The target was a bacterial globin-sensor domain-containing protein, or possibly one domain of it: MSERQVVDTDTAQEFMSQILDVVDVERLAGIATELEAKSAWFQERLTSAALASMTSDGFEELLGRVFATRGKTRKTLLAMPFEDVRAWMADLLYGDDELPVRFQRFADHLDGVADNLRIDFASELLHFNDPERHWLWTRWMWDPKTKTGSVPLVTYAEYDLGGETAAEVYMKIGRAVAFVHEVGGAAGFQTISRSIFGTDVFLCCVYVVYAYTVLKMRMTQEFNKVMPGLTEFCRRLLGLHRKGPQVAAAPGA

Our starting binder was a nanobody of 123 residues: QVQLVESGGGMVQPGGSLRLSCAASGFPIRIASMHWVRRAPGKGPEWVSTIIGRVDPTYYADSVKGRFTISRDNAKNTLYLQMNSLKPEDTALYYCAKSRYLLSVDPSYIDYWGQGTQVTVSS

Folding the sequences together gives this model.
Amino acid sequence: MSERQVVDTDTAQEFMSQILDVVDVERLAGIATELEAKSAWFQERLTSAALASMTSDGFEELLGRVFATRGKTRKTLLAMPFEDVRAWMADLLYGDDELPVRFQRFADHLDGVADNLRIDFASELLHFNDPERHWLWTRWMWDPKTKTGSVPLVTYAEYDLGGETAAEVYMKIGRAVAFVHEVGGAAGFQTISRSIFGTDVFLCCVYVVYAYTVLKMRMTQEFNKVMPGLTEFCRRLLGLHRKGPQVAAAPGA
Amino acid sequence: QVQLVESGGGMVQPGGSLRLSCAASGFPIRIASMHWVRRAPGKGPEWVSTIIGRVDPTYYADSVKGRFTISRDNAKNTLYLQMNSLKPEDTALYYCAKSRYLLSVDPSYIDYWGQGTQVTVSS
């Protein structure tokens, strides 16, 4: 399948135009820079050696930086034997088998657990530890159960994102994201960043614009409470929204 | 150049059905939210329906819910409004309209209008 048959560049261009009416590109570039810092943080803590010596406190800190492990799903992972989870992570990141096999094995260890733990967590580890070789796959990018997400919003309807296994879908999402990344110049979102993190921010913004349109119209009473701005919503979906400890500001800063 | 050309209007008795079509040119309709808006004699414009996104998000004015269905065929670049159980108060000039935005239900962002097609519901 050719790259022109996968990505609807005209639709991506229109999304970017609409996004820029709400937020300037400098703020989006700032989010991409935050993703670069997050990835560097992951790469320091997920080397083979660092993972082998990781403590349960270090693991808990890692989970705080992952969107997939927010709220109750974090407790599910913390209730598992840490040594088992660490071994599954080591196999996912550094095992000898091909990537689809390792991805599926990780998901199978968590059979019966919510997809954000089985799948999204695995993809966040892979992506932020090695962003040039591995990609992000979260529910907001593609949810096969609901057939929703930002990826199908910028690809042609004929492009099949389905699969019978987690590994099949993960590999299809990787190809789709690679095609989306390649049109970043023509679609205008390379101005956020030329890196894959610029594409992550773009796809995240696509989802947020869709969510504000659809959810606001369907759930008006709930929307009247509090809805974060586009930038803050994107940061949350990318695992950048953190409740850090409140520390004293440095003098003169 | 963006153009929207409506067709399918006419006279029909109460309880009848009509299907309106809007042929779009100058842009692919998949890249913009599309609306139907109507103007009854002596009245201002009234938003009828919107289709946004891929296939799912459709929205309707309360006065037409359950009776009207908006749809589009991206391959033919054509927007449709299926109108069933028509009432005399549905008599109006019906306009196809394009939003400035890919995703919007707000008619204040309409940037292009068709010429309209007349629907008359009477005994």
């Amino acid at each position: 399948m050719s790259e022109r048959q996968v990505v609807d560049t005209d639709t991506a261009q229109e999304f970017m135009s609409q996004i820029l009416d709400v937020v300037d590109v400098e703020r989006l570039a700032g989010i991409a820079t935050e993703l670069e810092a997050k990835s560097a943080w992951f790469q320091e803590r997920l080397t083979s050696a660092a993972l082998a010596s990781m403590t349960s406190d270090g693991f808990e800190e890692l989970l705080g930086r992952v969107f997939a492990t927010r709220g109750k799903t974090r407790k599910t992972l913390l209730a598992m034997p840490f040594e088992d989870v660490r071994a599954w992570m080591a196999d996912l990141l550094y095992g000898d088998d091909e990537l689809p096999v390792r991805f599926q094995r990780f998901a199978d260890h968590l059979d019966g657990v919510a997809d954000n733990l089985r799948i999204d967590f695995a993809s966040e580890l892979l992506h932020f530890n090695d962003p040039e070789r591995h990609w992000l796959w979260t529910r907001w990018m593609w949810d096969p159960k609901t057939k929703t997400g930002s990826v199908p919003l910028v690809t042609y309807a004929e492009y099949d994102l389905g699969g019978e296994t987690a590994a099949e879908v993960y590999m299809k999402i990787g190809r789709a994201v690679a095609f989306v990344h390649e049109v970043g110049g023509a679609a205008g979102f390379q101005t956020i960043s030329r890196s894959i993190f610029g594409t992550d921010v773009f796809l995240c913004c696509v989802y947020v614009v869709y969510a504000y349109t659809v959810l606001k119209m369907r759930m008006t009473q709930e929307f009247n409470k509090v809805m974060p701005g586009l930038t803050e919503f994107c940061r949350r979906l990318l695992g950048l929204h953190r409740k850090g400890p409140q520390v004293a500001a440095a003098p003169g800063a | 150049q963006v153009q929207l050309v409506e067709s399918g209007g006419g006279m029909v008795q109460p309880g009848g059905s009509l299907r309106l079509s809007c042929a779009a040119s100058g842009f692919p309709i998949r890249i913009a939210s599309m609306h139907w808006v109507r103007r009854a004699p002596g009245k201002g414009p009234e938003w009828v329906s919107t289709i946004i996104g891929r296939v799912d998000p459709t929205y309707y004015a309360d006065s037409v819910k359950g009776r009207f269905t908006i749809s589009r065929d991206n391959a033919k670049n054509t927007l449709y409004l299926q109108m069933n159980s028509l009432k005399p108060e549905d008599t109006a000039l019906y306009y196809c309209a394009k939003s400035r935005y890919l995703l919007s239900v707000d008619p204040s962002y309409i940037d292009y209008w068709g010429q309209g097609t007349q629907v008359t519901v009477s005994s």

Let's begin with the site, numbering sequentially along each chain rather than by an antibody scheme. The target offered an acidic stretch containing Asp8, Asp10, Glu14 and Asp21, mostly helical, and a largely nonpolar surface formed by Phe15, Val209, Tyr210, Thr213 and Val214. The nanobody's CDR1 met the beginning of the acidic stretch, CDR2 reached Val214 and the segment from Pro152 to Thr155, and CDR3 spanned both acidic and nonpolar regions. Every structure and outcome here was computed by a predictive model, and none was confirmed by experiment.

## Design 1: R30K

We start in CDR1, where R30K weakened predicted binding. Arg30 had formed salt bridges with the target's Asp8 and Asp10, and with lysine the model could not place the nanobody reliably. The charge was unchanged, so arginine's broad, forked tip may have been better at spanning the neighbouring carboxylates.

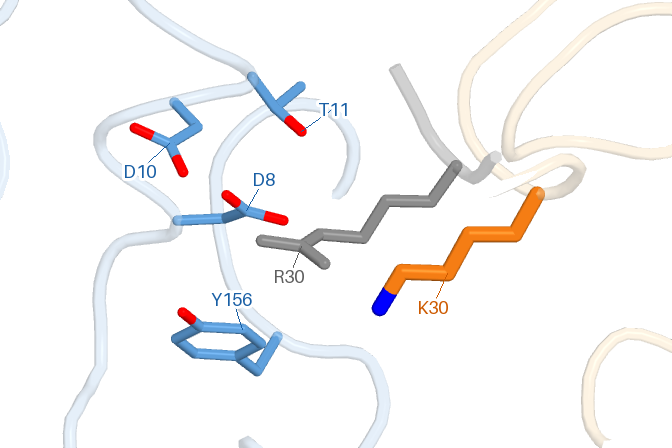
R30K is shown with the old side chain in gray, the new one in orange, and the target's Asp8, Asp10, Thr11 and Tyr156 in blue. In every panel, a dashed line is a polar contact in that particular model; the text follows the consensus of the predictions, so the two can differ.

## Design 2: L103Q

The CDR3 substitution L103Q made the nanobody far less likely to bind, by the model. Leu103 had nestled among the target's Phe15, Val209, Tyr210 and Thr213, while its backbone hydrogen-bonded to Gln18. The variant had no dependable pose, plausibly because a polar amide is costly to bury in such oily surroundings.

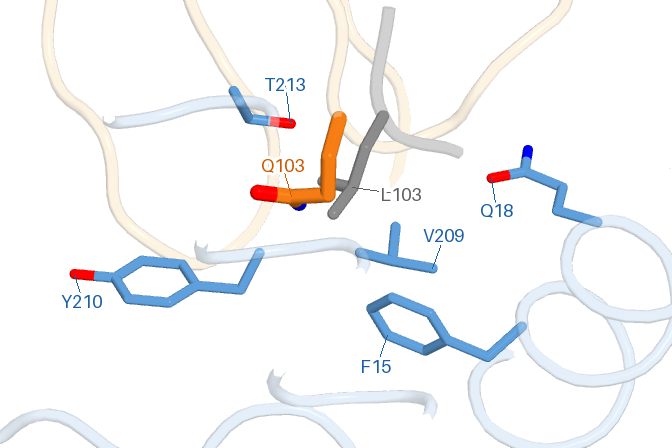
L103Q is shown among the target's Phe15, Gln18, Val209, Tyr210 and Thr213.

## Design 3: R54W

In CDR2, R54W was far inferior by the score. Arg54 had hydrogen-bonded to the target's backbone at Pro152 and Thr155 and rested against Leu153. With tryptophan, the arrangement of the complex became uncertain. A rigid ring system probably could not reproduce arginine's reach toward backbone carbonyls.

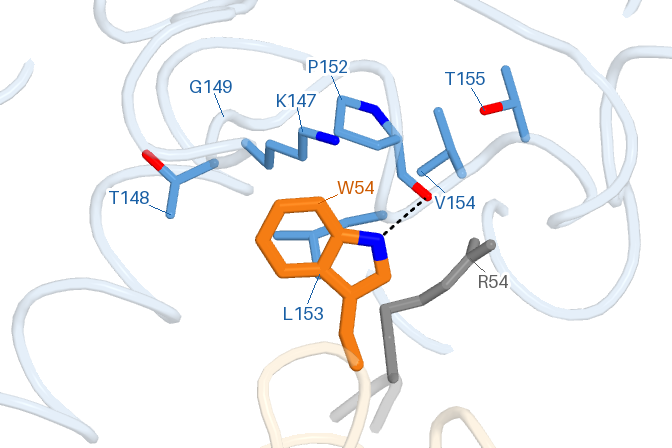
R54W appears beside target residues including Pro152, Leu153, Val154 and Thr155.

## Design 4: L102F

Back in CDR3, L102F gave weaker predicted binding, so the start remained the running best. Leu102 had lain against the target's Glu14 and Phe15, whereas the phenylalanine design found no convincing placement. Both side chains are hydrophobic, which suggests that the ring's size or shape was the difficulty.

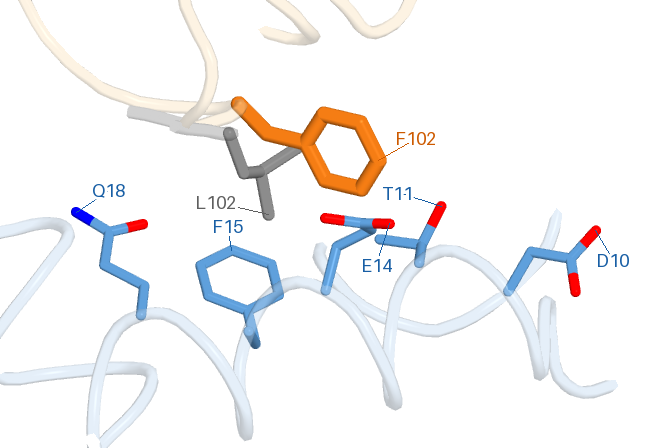
L102F is drawn with the target's Asp10, Thr11, Glu14, Phe15 and Gln18.

## Design 5: L102I

At the same position, L102I gave far stronger predicted binding and became the running best. Ile102 still touched the target's Glu14 and Phe15, and it added contact with Thr11 and a backbone hydrogen bond to Gln18. Meanwhile, the binder's Tyr59 and Val105 let go of the target's Met217. Notice that isoleucine is the same size as leucine but branches closer to the backbone, a shape that seems to have suited this helix better.

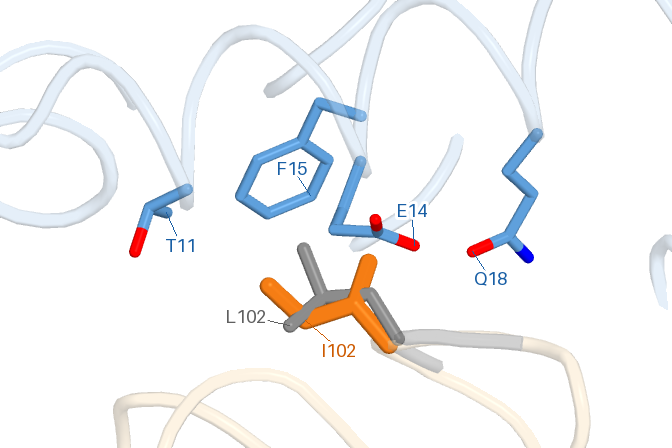
L102I is shown against the target's Thr11, Glu14, Phe15 and Gln18.

## Design 6: I52L

Adding I52L in CDR2 produced a design superior by the score, and the running best now carried both substitutions. Old and new residues alike touched the target's Thr213. Elsewhere, the binder's Arg54 gained a salt bridge to Asp8 and stopped leaning on Leu153, while its Tyr59 and Val105 returned to the target's Met217. The benefit may therefore have come from a resettling of the wider interface.

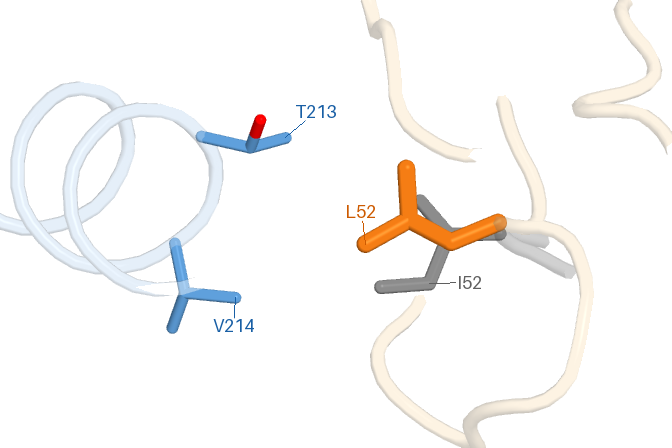
I52L appears next to the target's Thr213 and Val214.

## Design 7: L103F

With L103F in CDR3, the model judged binding less likely. Phe103 kept leucine's nonpolar neighbours and the backbone hydrogen bond to the target's Gln18, but lost one that Leu103 had by then formed to Thr213. The binder's Ile102 also lost its bond to Gln18 and Val105 left Met217, although Arg54 gained a hydrogen bond to the target's Thr11. Perhaps the larger ring fitted only by nudging the loop aside.

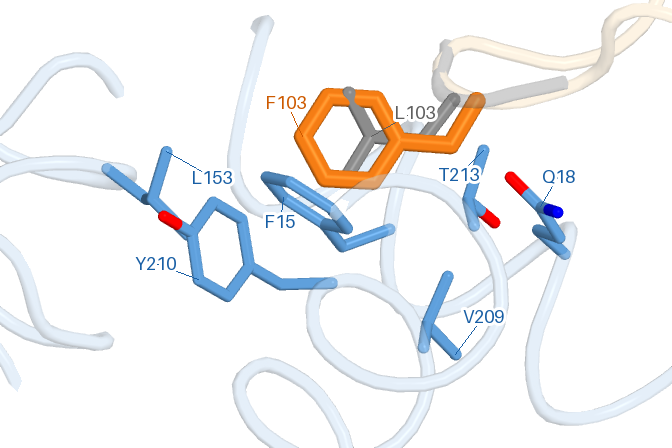
L103F is drawn among the target's Phe15, Gln18, Leu153, Val209, Tyr210 and Thr213.

## Design 8: R100K

R100K, also in CDR3, left predicted binding about the same and was not carried forward. Lysine preserved the salt bridge to the target's Asp21, though the binder's Arg30 lost its pairing with Asp10. Compare this with position 30: here, with a lone acidic partner, either positive side chain apparently served.

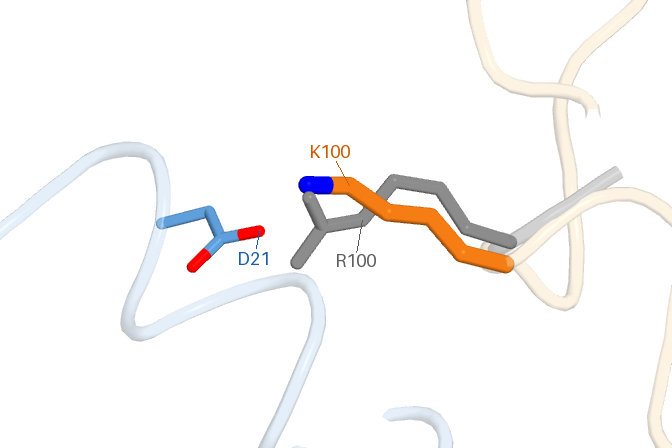
R100K is shown with the target's Asp21.

## Design 9: I102R

The CDR3 substitution I102R weakened predicted binding sharply. Isoleucine had fitted against the target's Thr11, Glu14 and Phe15, but arginine left the model without a trustworthy complex. You might expect a positive charge to suit Glu14, yet the position seems to have needed compact, nonpolar packing instead.

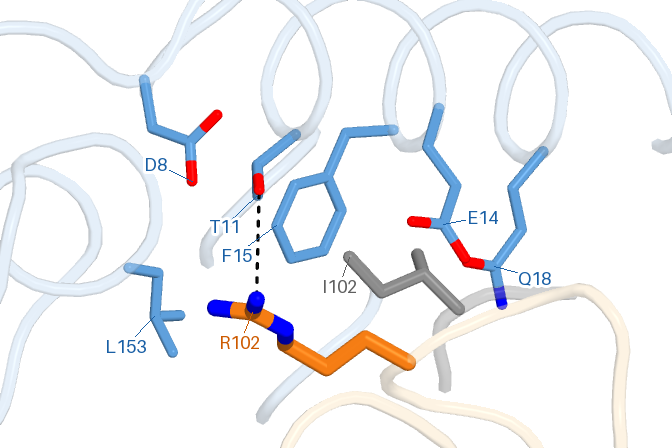
I102R appears with target residues including Thr11, Glu14, Phe15 and Gln18.

## Design 10: R54F

R54F in CDR2 made binding much less likely, by the model. In the running best, Arg54 had paired with the target's Asp8, touched Thr11, and hydrogen-bonded to the backbone of Pro152, Leu153 and Thr155. Phenylalanine can supply neither the charge nor those hydrogen bonds, which may be why no reliable pose emerged.

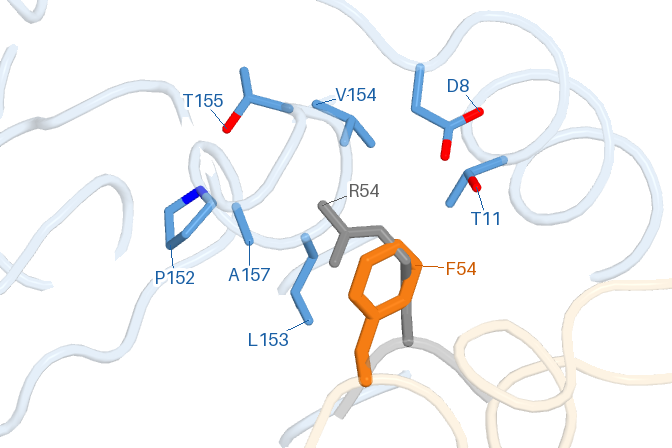
R54F is shown near target residues including Asp8, Thr11, Pro152, Leu153 and Thr155.

## Design 11: Y101L

Y101L in CDR3 came out level by the score, and the running best kept its tyrosine. Tyr101 had touched the target's Gln18 and Asp21 and hydrogen-bonded to the latter, while leucine retained only the Gln18 contact. That hydrogen bond apparently added little, as can happen when water is an equally good partner.

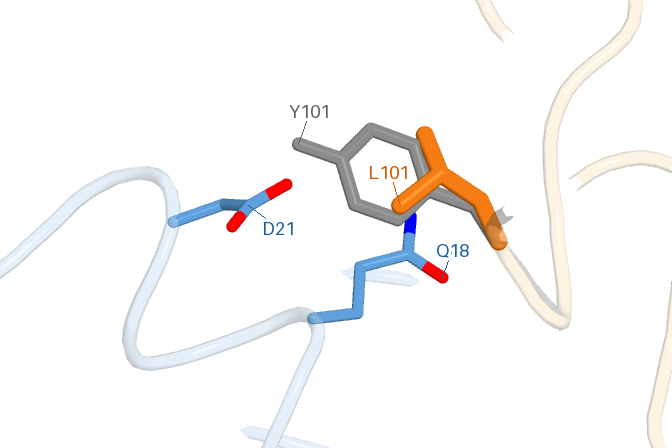
Y101L is drawn beside the target's Gln18 and Asp21.

## Design 12: P57I

In CDR2, P57I strengthened predicted binding and joined the running best. Pro57 had touched the target's Val214 at the start, but by this stage it had no consistent partner. Isoleucine made that contact, plausibly because its hydrophobic side chain reached farther. The binder's Arg54 also settled back against Leu153 and gave up Asp8, so that salt bridge appeared dispensable.

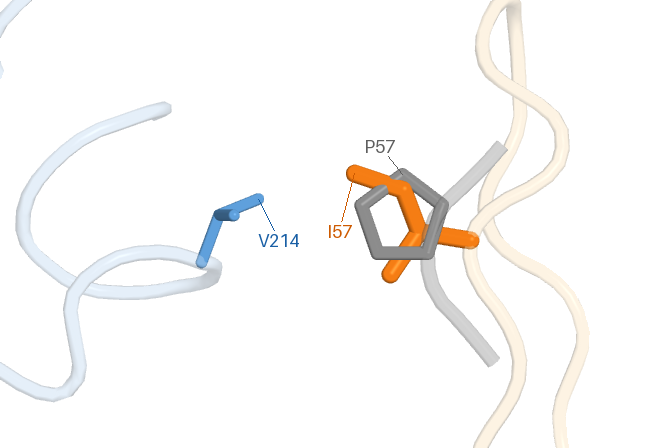
P57I is shown alongside the target's Val214.

## Design 13: V105T

The CDR3 substitution V105T left the nanobody about as likely to bind, by the model, and was not kept. Val105 no longer held a persistent contact with the target, and threonine made none either. A hydroxyl on a similarly sized side chain presumably mattered little at such a loosely engaged position.

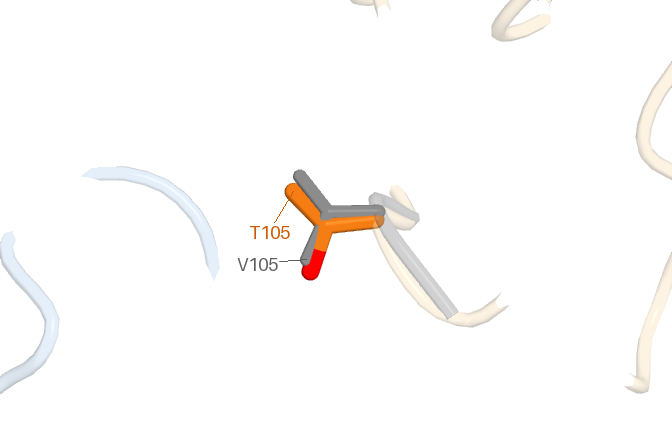
V105T is shown with no target residue close enough to draw.

## Design 14: R54L

With R54L in CDR2, the design was far inferior by the score. Leucine kept contact with the target's Thr11 and Leu153 and added Phe15, but the hydrogen bonds to the backbone of Pro152 and Thr155 disappeared. The binder's Arg30 and Ile31 both lost hold of Asp10, and Ile102 lost its bond to Gln18. Nonpolar contact, it seems, could not replace polar anchoring that also steadied the other loops.

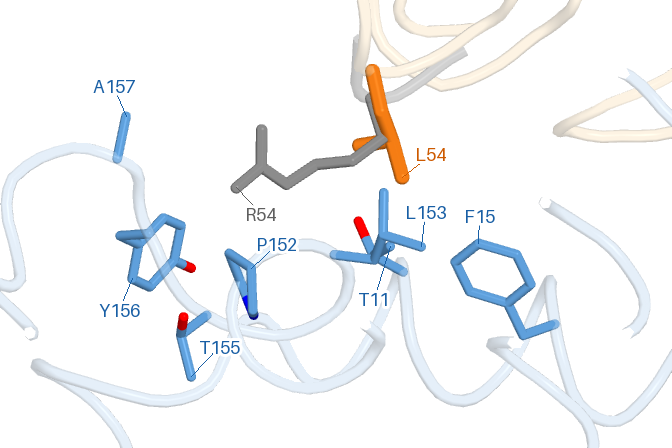
R54L appears among target residues including Thr11, Phe15, Pro152, Leu153 and Thr155.

## Design 15: I102D

After I102D in CDR3, predicted binding was far weaker. Ile102 had covered the target's Thr11, Glu14 and Phe15 and bonded through its backbone to Gln18, whereas the aspartate design could not be positioned with confidence. A carboxylate would probably be both repelled by Glu14 and poorly accommodated against Phe15.

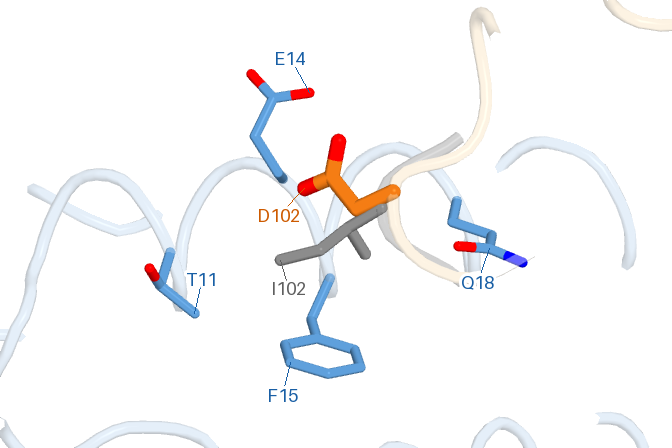
I102D is laid onto the earlier design's pose, with the target's Thr11, Glu14, Phe15 and Gln18.

## The overall best

The best design was design 12, which combined L102I, I52L and P57I. Its interface was modelled with confidence, and its predicted binding was far stronger than the start's.

Here is its sequence: QVQLVESGGGMVQPGGSLRLSCAASGFPIRIASMHWVRRAPGKGPEWVSTILGRVDITYYADSVKGRFTISRDNAKNTLYLQMNSLKPEDTALYYCAKSRYILSVDPSYIDYWGQGTQVTVSS

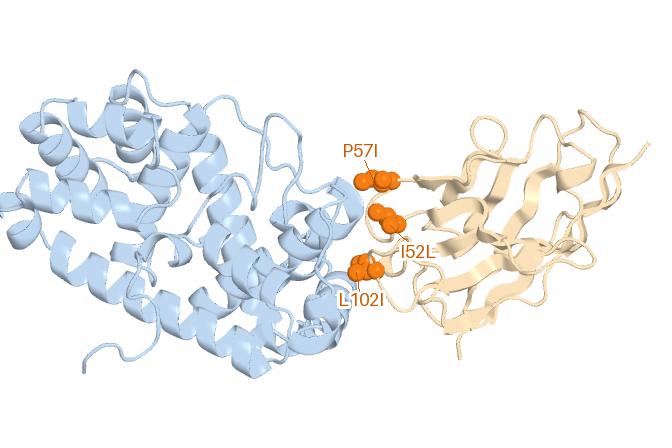
The whole final complex is shown with the target in pale blue, the binder in pale orange, and the side chains that differ from the start as orange spheres.

So what did this target want from a binder? The predictions favored a nonpolar centre of closely matched shape, with the binder's Ile102 against the helix bearing Thr11, Glu14 and Phe15, and its Leu103 among Phe15, Val209, Tyr210 and Thr213. In CDR2, they preferred Leu52 beside the target's Thr213 and Ile57 on Val214.

Around that centre, they favored arginine at binder position 54 to hydrogen-bond with the target's backbone, and at position 30 to pair with Asp8 and Asp10. Other binder positions were more forgiving: 100 accepted arginine or lysine opposite Asp21, 101 accepted tyrosine or leucine, and 105 accepted valine or threonine.

The things to avoid, by the model, were phenylalanine at 102 or 103 and lysine at 30, and above all a charge of either sign at 102, glutamine at 103, or a hydrophobic replacement for Arg54.